# A nanobody against a biotin/lipoyl-containing protein

The target is a biotin/lipoyl-containing protein from Pseudonocardia, possibly a single domain of it: MAETPIRMPKLSMTMEEGEFADWLVAPGDTVTKGTPLAVVLTDKVEMEIESEVTGTVTRLTAAEGDVVPVGGPLGYVDATDEDGLGDLDDLLS

The starting nanobody, numbered sequentially along its chain: EVQLVESGGGLVQPGGSLRLSCAASGRTFGILEAGWFRQAPGKGRELVASILALTGIKYYPDSVEGRFTISRDNAKRMVYLQMNSLRAEDTAVYYCAALVLDFGGTSTYYWGQGTQVTVSS

All structures and binding outcomes here are computed predictions, not measurements.

## Around the target's M13 and T14

Round 1 changes the binder's E to V at position 33 and G to F at position 105. Predicted binding is far weaker. In the parent sequence, CDR1's E33 rests against the target's S12 and M13 and hydrogen bonds to the M13 backbone, while CDR3's G105 grazes target P9 and E50. The variant has no reliable placement. Valine cannot make that side-chain bond and phenylalanine needs much more room than glycine, so either could be responsible.

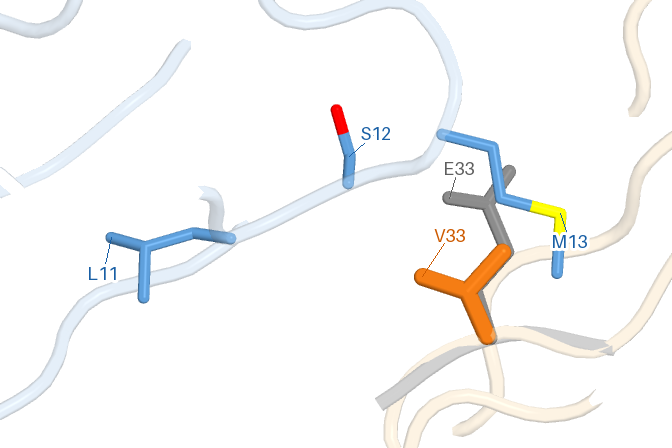
E to V at position 33, overlaid on the parent pose near target L11, S12 and M13, with the old side chain gray, the new one orange and target residues blue. Dashes in these pictures mark polar contacts in a single prediction; the description keeps to bonds found in a majority of the models.

Round 2 tries Y to S at position 59 and A to M at position 98, and predicted binding is about the same. CDR2's Y59 lies against target T14, a contact serine does not maintain. Position 98 only brushes target M13 with either side chain. The tyrosine contact therefore looks dispensable, at least alongside M98. The parent sequence stays.

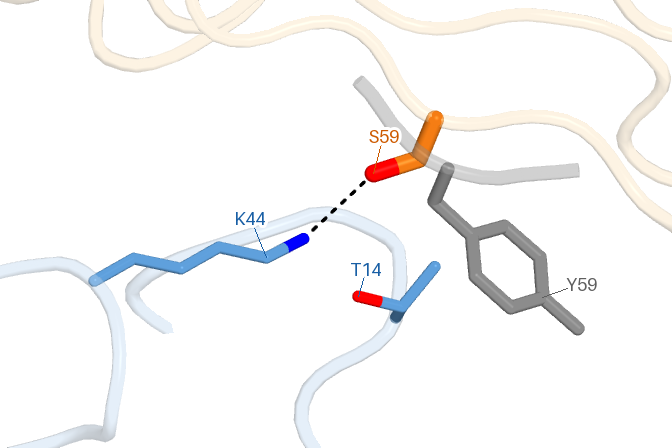
Y to S at position 59, with target T14 and K44.

In round 3, S to M at position 50 and S to W at position 107 give a much poorer predicted binder, with no dependable pose. The binder's S50, in CDR2, sits at the edge of target M13, and CDR3's S107 hydrogen bonds to the backbone of target K10. Both replacements are larger, and tryptophan removes the hydroxyl suited to that bond.

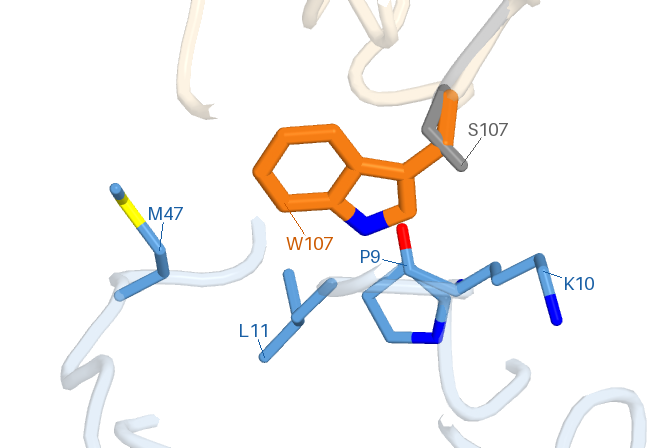
S to W at position 107, overlaid on the parent pose beside target P9, K10, L11 and M47.

## CDR2, between the target's M13 and K44

Round 4 pairs L to D at position 52 with Y to K at position 59. The variant comes out far behind in the prediction. The binder's L52 had leaned on target K44 and its Y59 on target T14, but now the placement is uncertain. Aspartate might seem a natural partner for lysine, yet much of a lysine side chain is hydrocarbon. Losing nonpolar contact with it may be the cost, though the new charge at 59 could also matter.

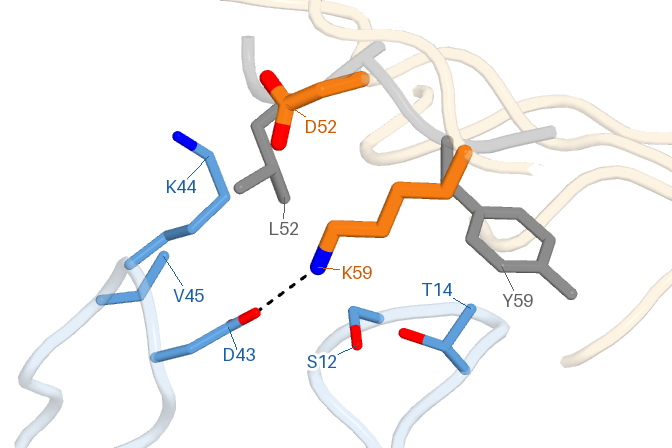
L to D at position 52 and Y to K at position 59, with target T14, D43, K44 and V45.

Round 5 makes S to Q at position 50 and I to S at position 57. Predicted binding is again much weaker, and no clear pose emerges. The original binder residues only skim the target, S50 at M13 and I57 at K44, so lost contacts explain little.

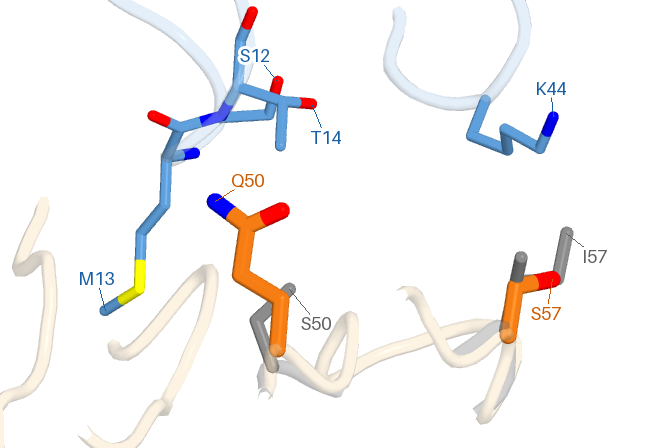
S to Q at position 50 and I to S at position 57, overlaid on the parent pose near target M13 and K44.

With S to H at position 50 and S to T at position 107, round 6 falls far behind in the prediction and cannot be placed with confidence. Threonine keeps a hydroxyl that could bond to the target's K10 backbone, but adds a methyl branch. Histidine is the third larger residue at binder position 50 to appear in a much poorer variant. Space near target M13 may be tight, although each of those mutations had a companion.

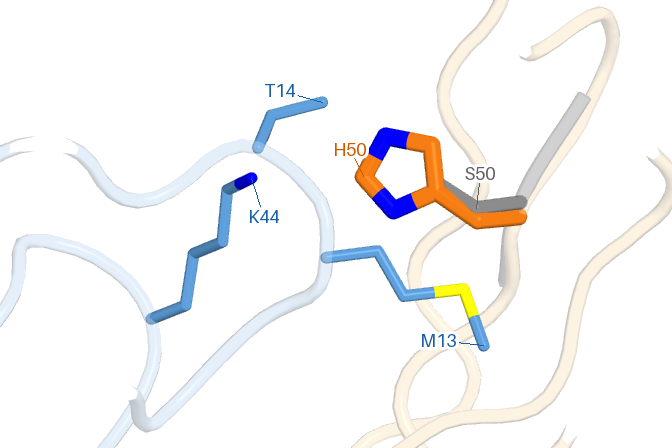
S to H at position 50, with target M13, T14 and K44.

## CDR3 along the target's K10 and E50

Round 7 brings G to T at position 104 and S to R at position 107, and the result is a poorer predicted binder. The binder's G104 had lightly touched target E50, S51 and E52, and the variant finds no settled position. Arginine puts a long, positive side chain where serine met the backbone of target K10, while threonine restricts a loop that may need glycine's flexibility.

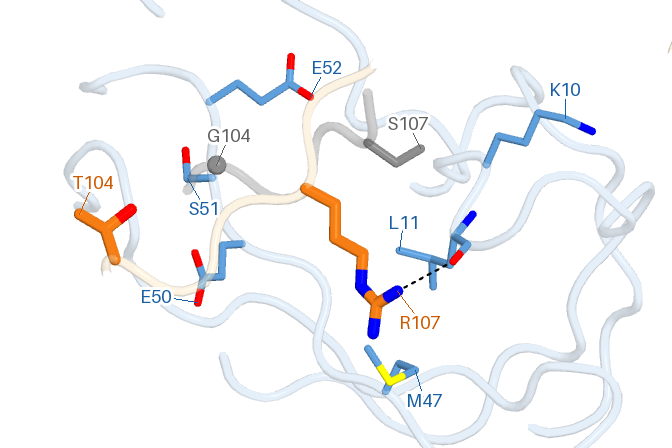
G to T at position 104 and S to R at position 107, with target K10, E50, S51 and E52.

In round 8 the mutations are Y to I at position 59 and G to L at position 104. Predicted binding is far weaker, with the pose unresolved. Since the binder could give up Y59's contact with target T14 in round 2, suspicion falls more on leucine, which may crowd the target's E50 to E52 stretch.

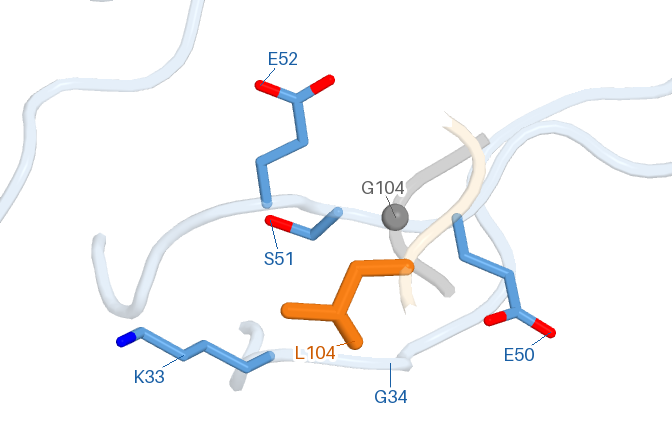
G to L at position 104, with target E50, S51 and E52.

Round 9 combines L to D at position 99 with G to L at position 105, yielding a far poorer predicted binder. CDR3's L99 had nestled against target K10, S12 and M13, and no trustworthy arrangement replaces this. A charge probably suits the greasy methionine badly, and leucine at 105 raises the same question of bulk as phenylalanine did.

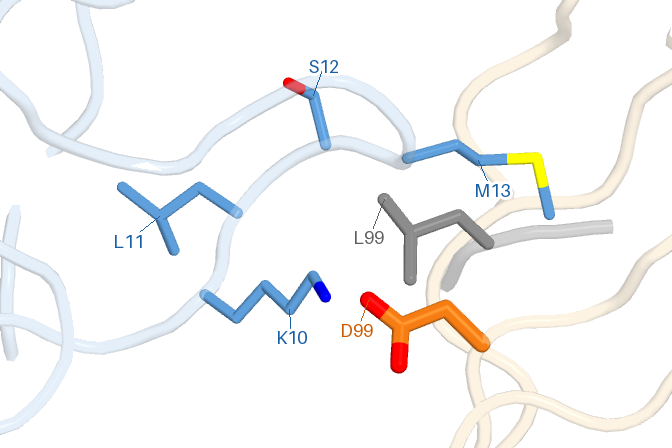
L to D at position 99, with target K10, L11, S12 and M13.

## CDR1 and CDR3, from the target's P9 to K44

Round 10 repeats E to V at position 33, now with F to Y at position 103. It comes out far behind in the prediction, without a credible pose. The binder's F103 had made only glancing contact with target E50. Two large drops now share V33, which points toward the lost bond to the target's M13 backbone without isolating it.

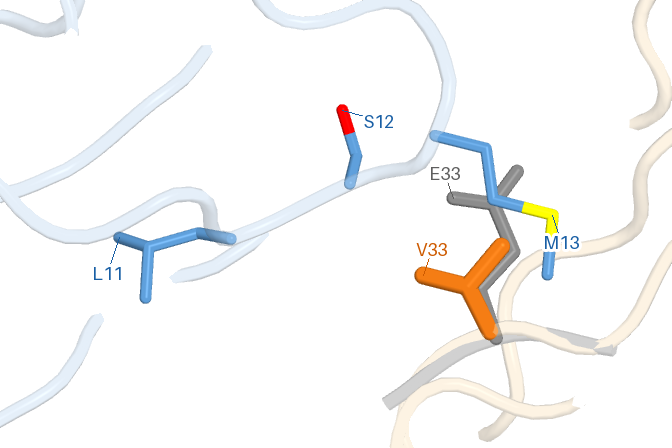
E to V at position 33, overlaid on the parent pose beside target L11, S12 and M13.

Round 11 tries L to I at position 52 and G to S at position 105. Predicted binding is stronger. Isoleucine keeps leucine's contact with target K44, and serine sits against target P9, which glycine only grazed. A small side chain may fill space here that leucine and phenylalanine would overfill, though the credit belongs to the pair. This variant becomes the parent sequence.

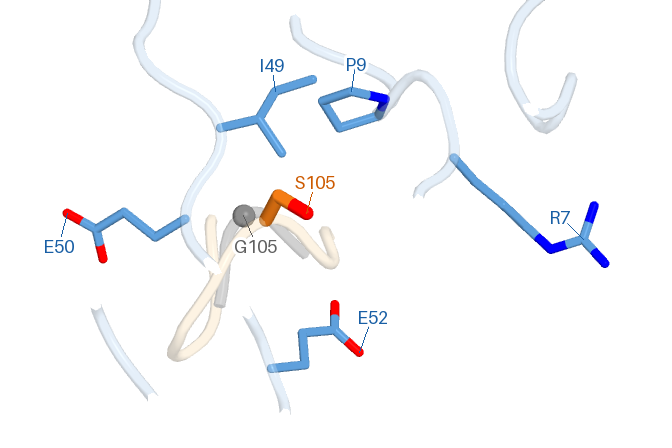
G to S at position 105, with target P9, I49 and E50.

Round 12 changes L to I at position 32 and E to W at position 33, making a much poorer predicted binder. CDR1 had met target L11 through L32, and target S12 and M13 through E33, but the placement is now doubtful. Isoleucine changes shape while staying nonpolar, whereas tryptophan swaps a hydrogen-bond acceptor for a bulky ring, plausibly the greater disruption.

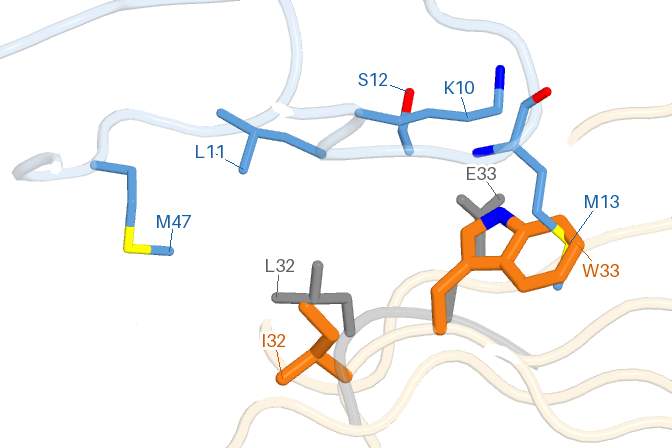
L to I at position 32 and E to W at position 33, overlaid on the parent pose near target L11, S12 and M13.

In round 13, E to N at position 33 and Y to Q at position 109 leave predicted binding far weaker and the pose indeterminate. Asparagine is polar, but it is uncharged and may be too short to reach the target's M13 backbone. Glutamine also removes the CDR3 ring that covered target K10 and M13.

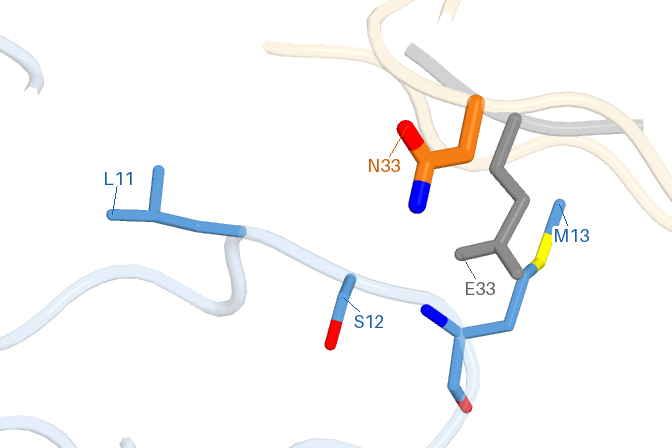
E to N at position 33, with target L11, S12 and M13.

Round 14 makes L to I at position 99 and S to F at position 107. The prediction puts it far behind and offers no firm placement. Isoleucine branches closer to the backbone and may fit target K10, S12 and M13 less well. Phenylalanine has no hydroxyl for the bond to the target's K10 backbone.

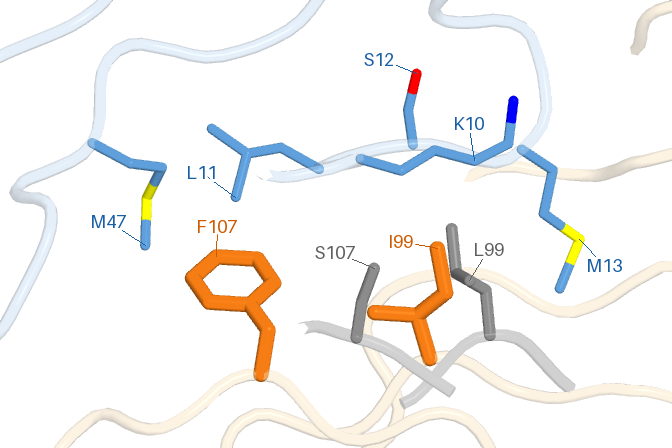
L to I at position 99 and S to F at position 107, with target K10, S12, M13 and M47.

## The target's K44 to E52 stretch

Round 15 pairs I to F at position 52 with T to I at position 106, and gives a better predicted binder. Where I52 met only target K44, the phenylalanine ring also reaches target S12 and V45. In CDR3, I106 trades threonine's hydrogen bond to target E52 for packing against it. Elsewhere, the binder's E33 gains a salt bridge to target K44, and its S105 loses contact with target P9 but hydrogen bonds to the target's E50 backbone. The broader ring may help seat the whole interface, though its effect is not isolated. Both mutations enter the parent sequence.

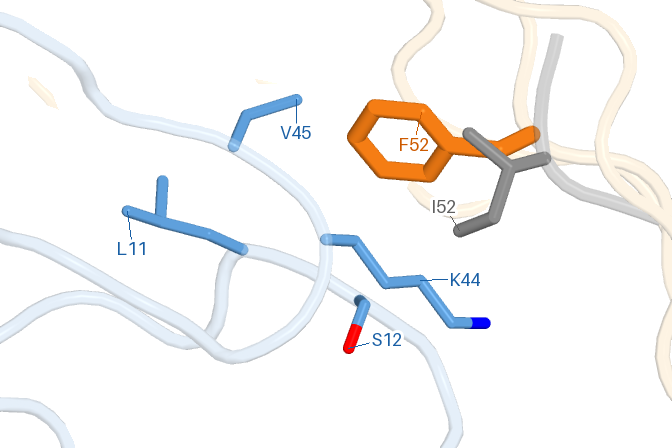
I to F at position 52, with target S12, K44 and V45.

Round 16 changes L to I at position 101 and F to P at position 103, and comes out ahead in the prediction. Position 101 only skims target L11 and M47, before and after. F103 had no consistent contact in this parent sequence, and proline just brushes target E50. However, the backbone of binder G104 now hydrogen bonds to target E50, so proline may be holding CDR3 in a useful shape. Both mutations carry forward.

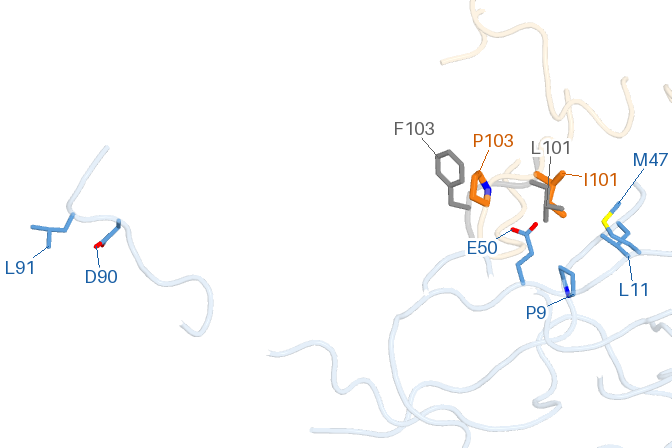
L to I at position 101 and F to P at position 103, with target L11, M47 and E50.

Round 17 applies F to L at position 52 and S to G at position 105. Predicted binding is far weaker. Leucine keeps target K44 but loses S12 and V45. In the parent sequence, S105 lies against target P9 and I49 and bonds to the target's E50 backbone, while glycine merely grazes P9 and E50. The binder's I101 gains packing on target M47, apparently too little to compensate. The result supports F52 and S105 as a pair.

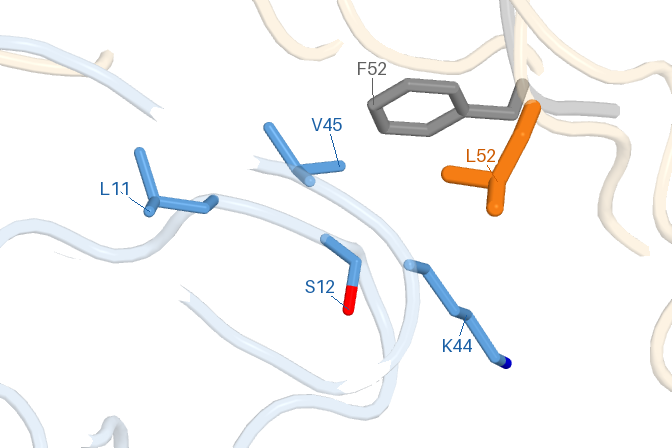
F to L at position 52, with target S12, K44 and V45.

## What this target wants

The best design comes from round 16 and carries F52, I101, P103, S105 and I106. It is a far better predicted binder than the start, with a moderately confident modelled interface.

Its sequence: EVQLVESGGGLVQPGGSLRLSCAASGRTFGILEAGWFRQAPGKGRELVASIFALTGIKYYPDSVEGRFTISRDNAKRMVYLQMNSLRAEDTAVYYCAALVIDPGSISTYYWGQGTQVTVSS

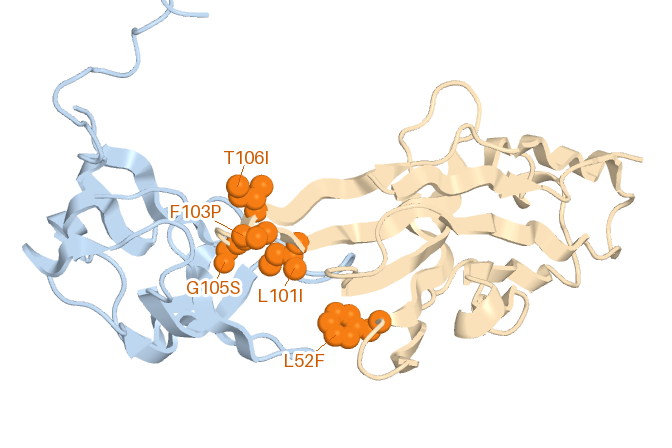
The whole final complex, with the target pale blue, the binder pale orange and side chains that differ from the start as orange spheres.

The predictions favor a nonpolar surround for the target's M13, supplied by the binder's framework F37 and L47 and its CDR3 L99 and Y109, with L32 covering target L11. They favor glutamate at binder position 33, which reaches both the M13 backbone and K44 of the target, and serine at 107 for the target's K10 backbone. At binder position 52, the preferred residue is an aromatic spanning target S12, K44 and V45.

Along the target's I49 to E52, the favored binder loop has proline at 103, glycine at 104, a small hydroxyl side chain at 105 and isoleucine at 106. Binder position 59 seems less demanding.

The predictions argue against replacing the binder's E33 or S107, enlarging its S50 or G104, putting a bulky hydrophobe at 105, or placing aspartate at 52 or 99. Every mutation was tried in a pair, so these preferences are inferences, firmest where several variants agree.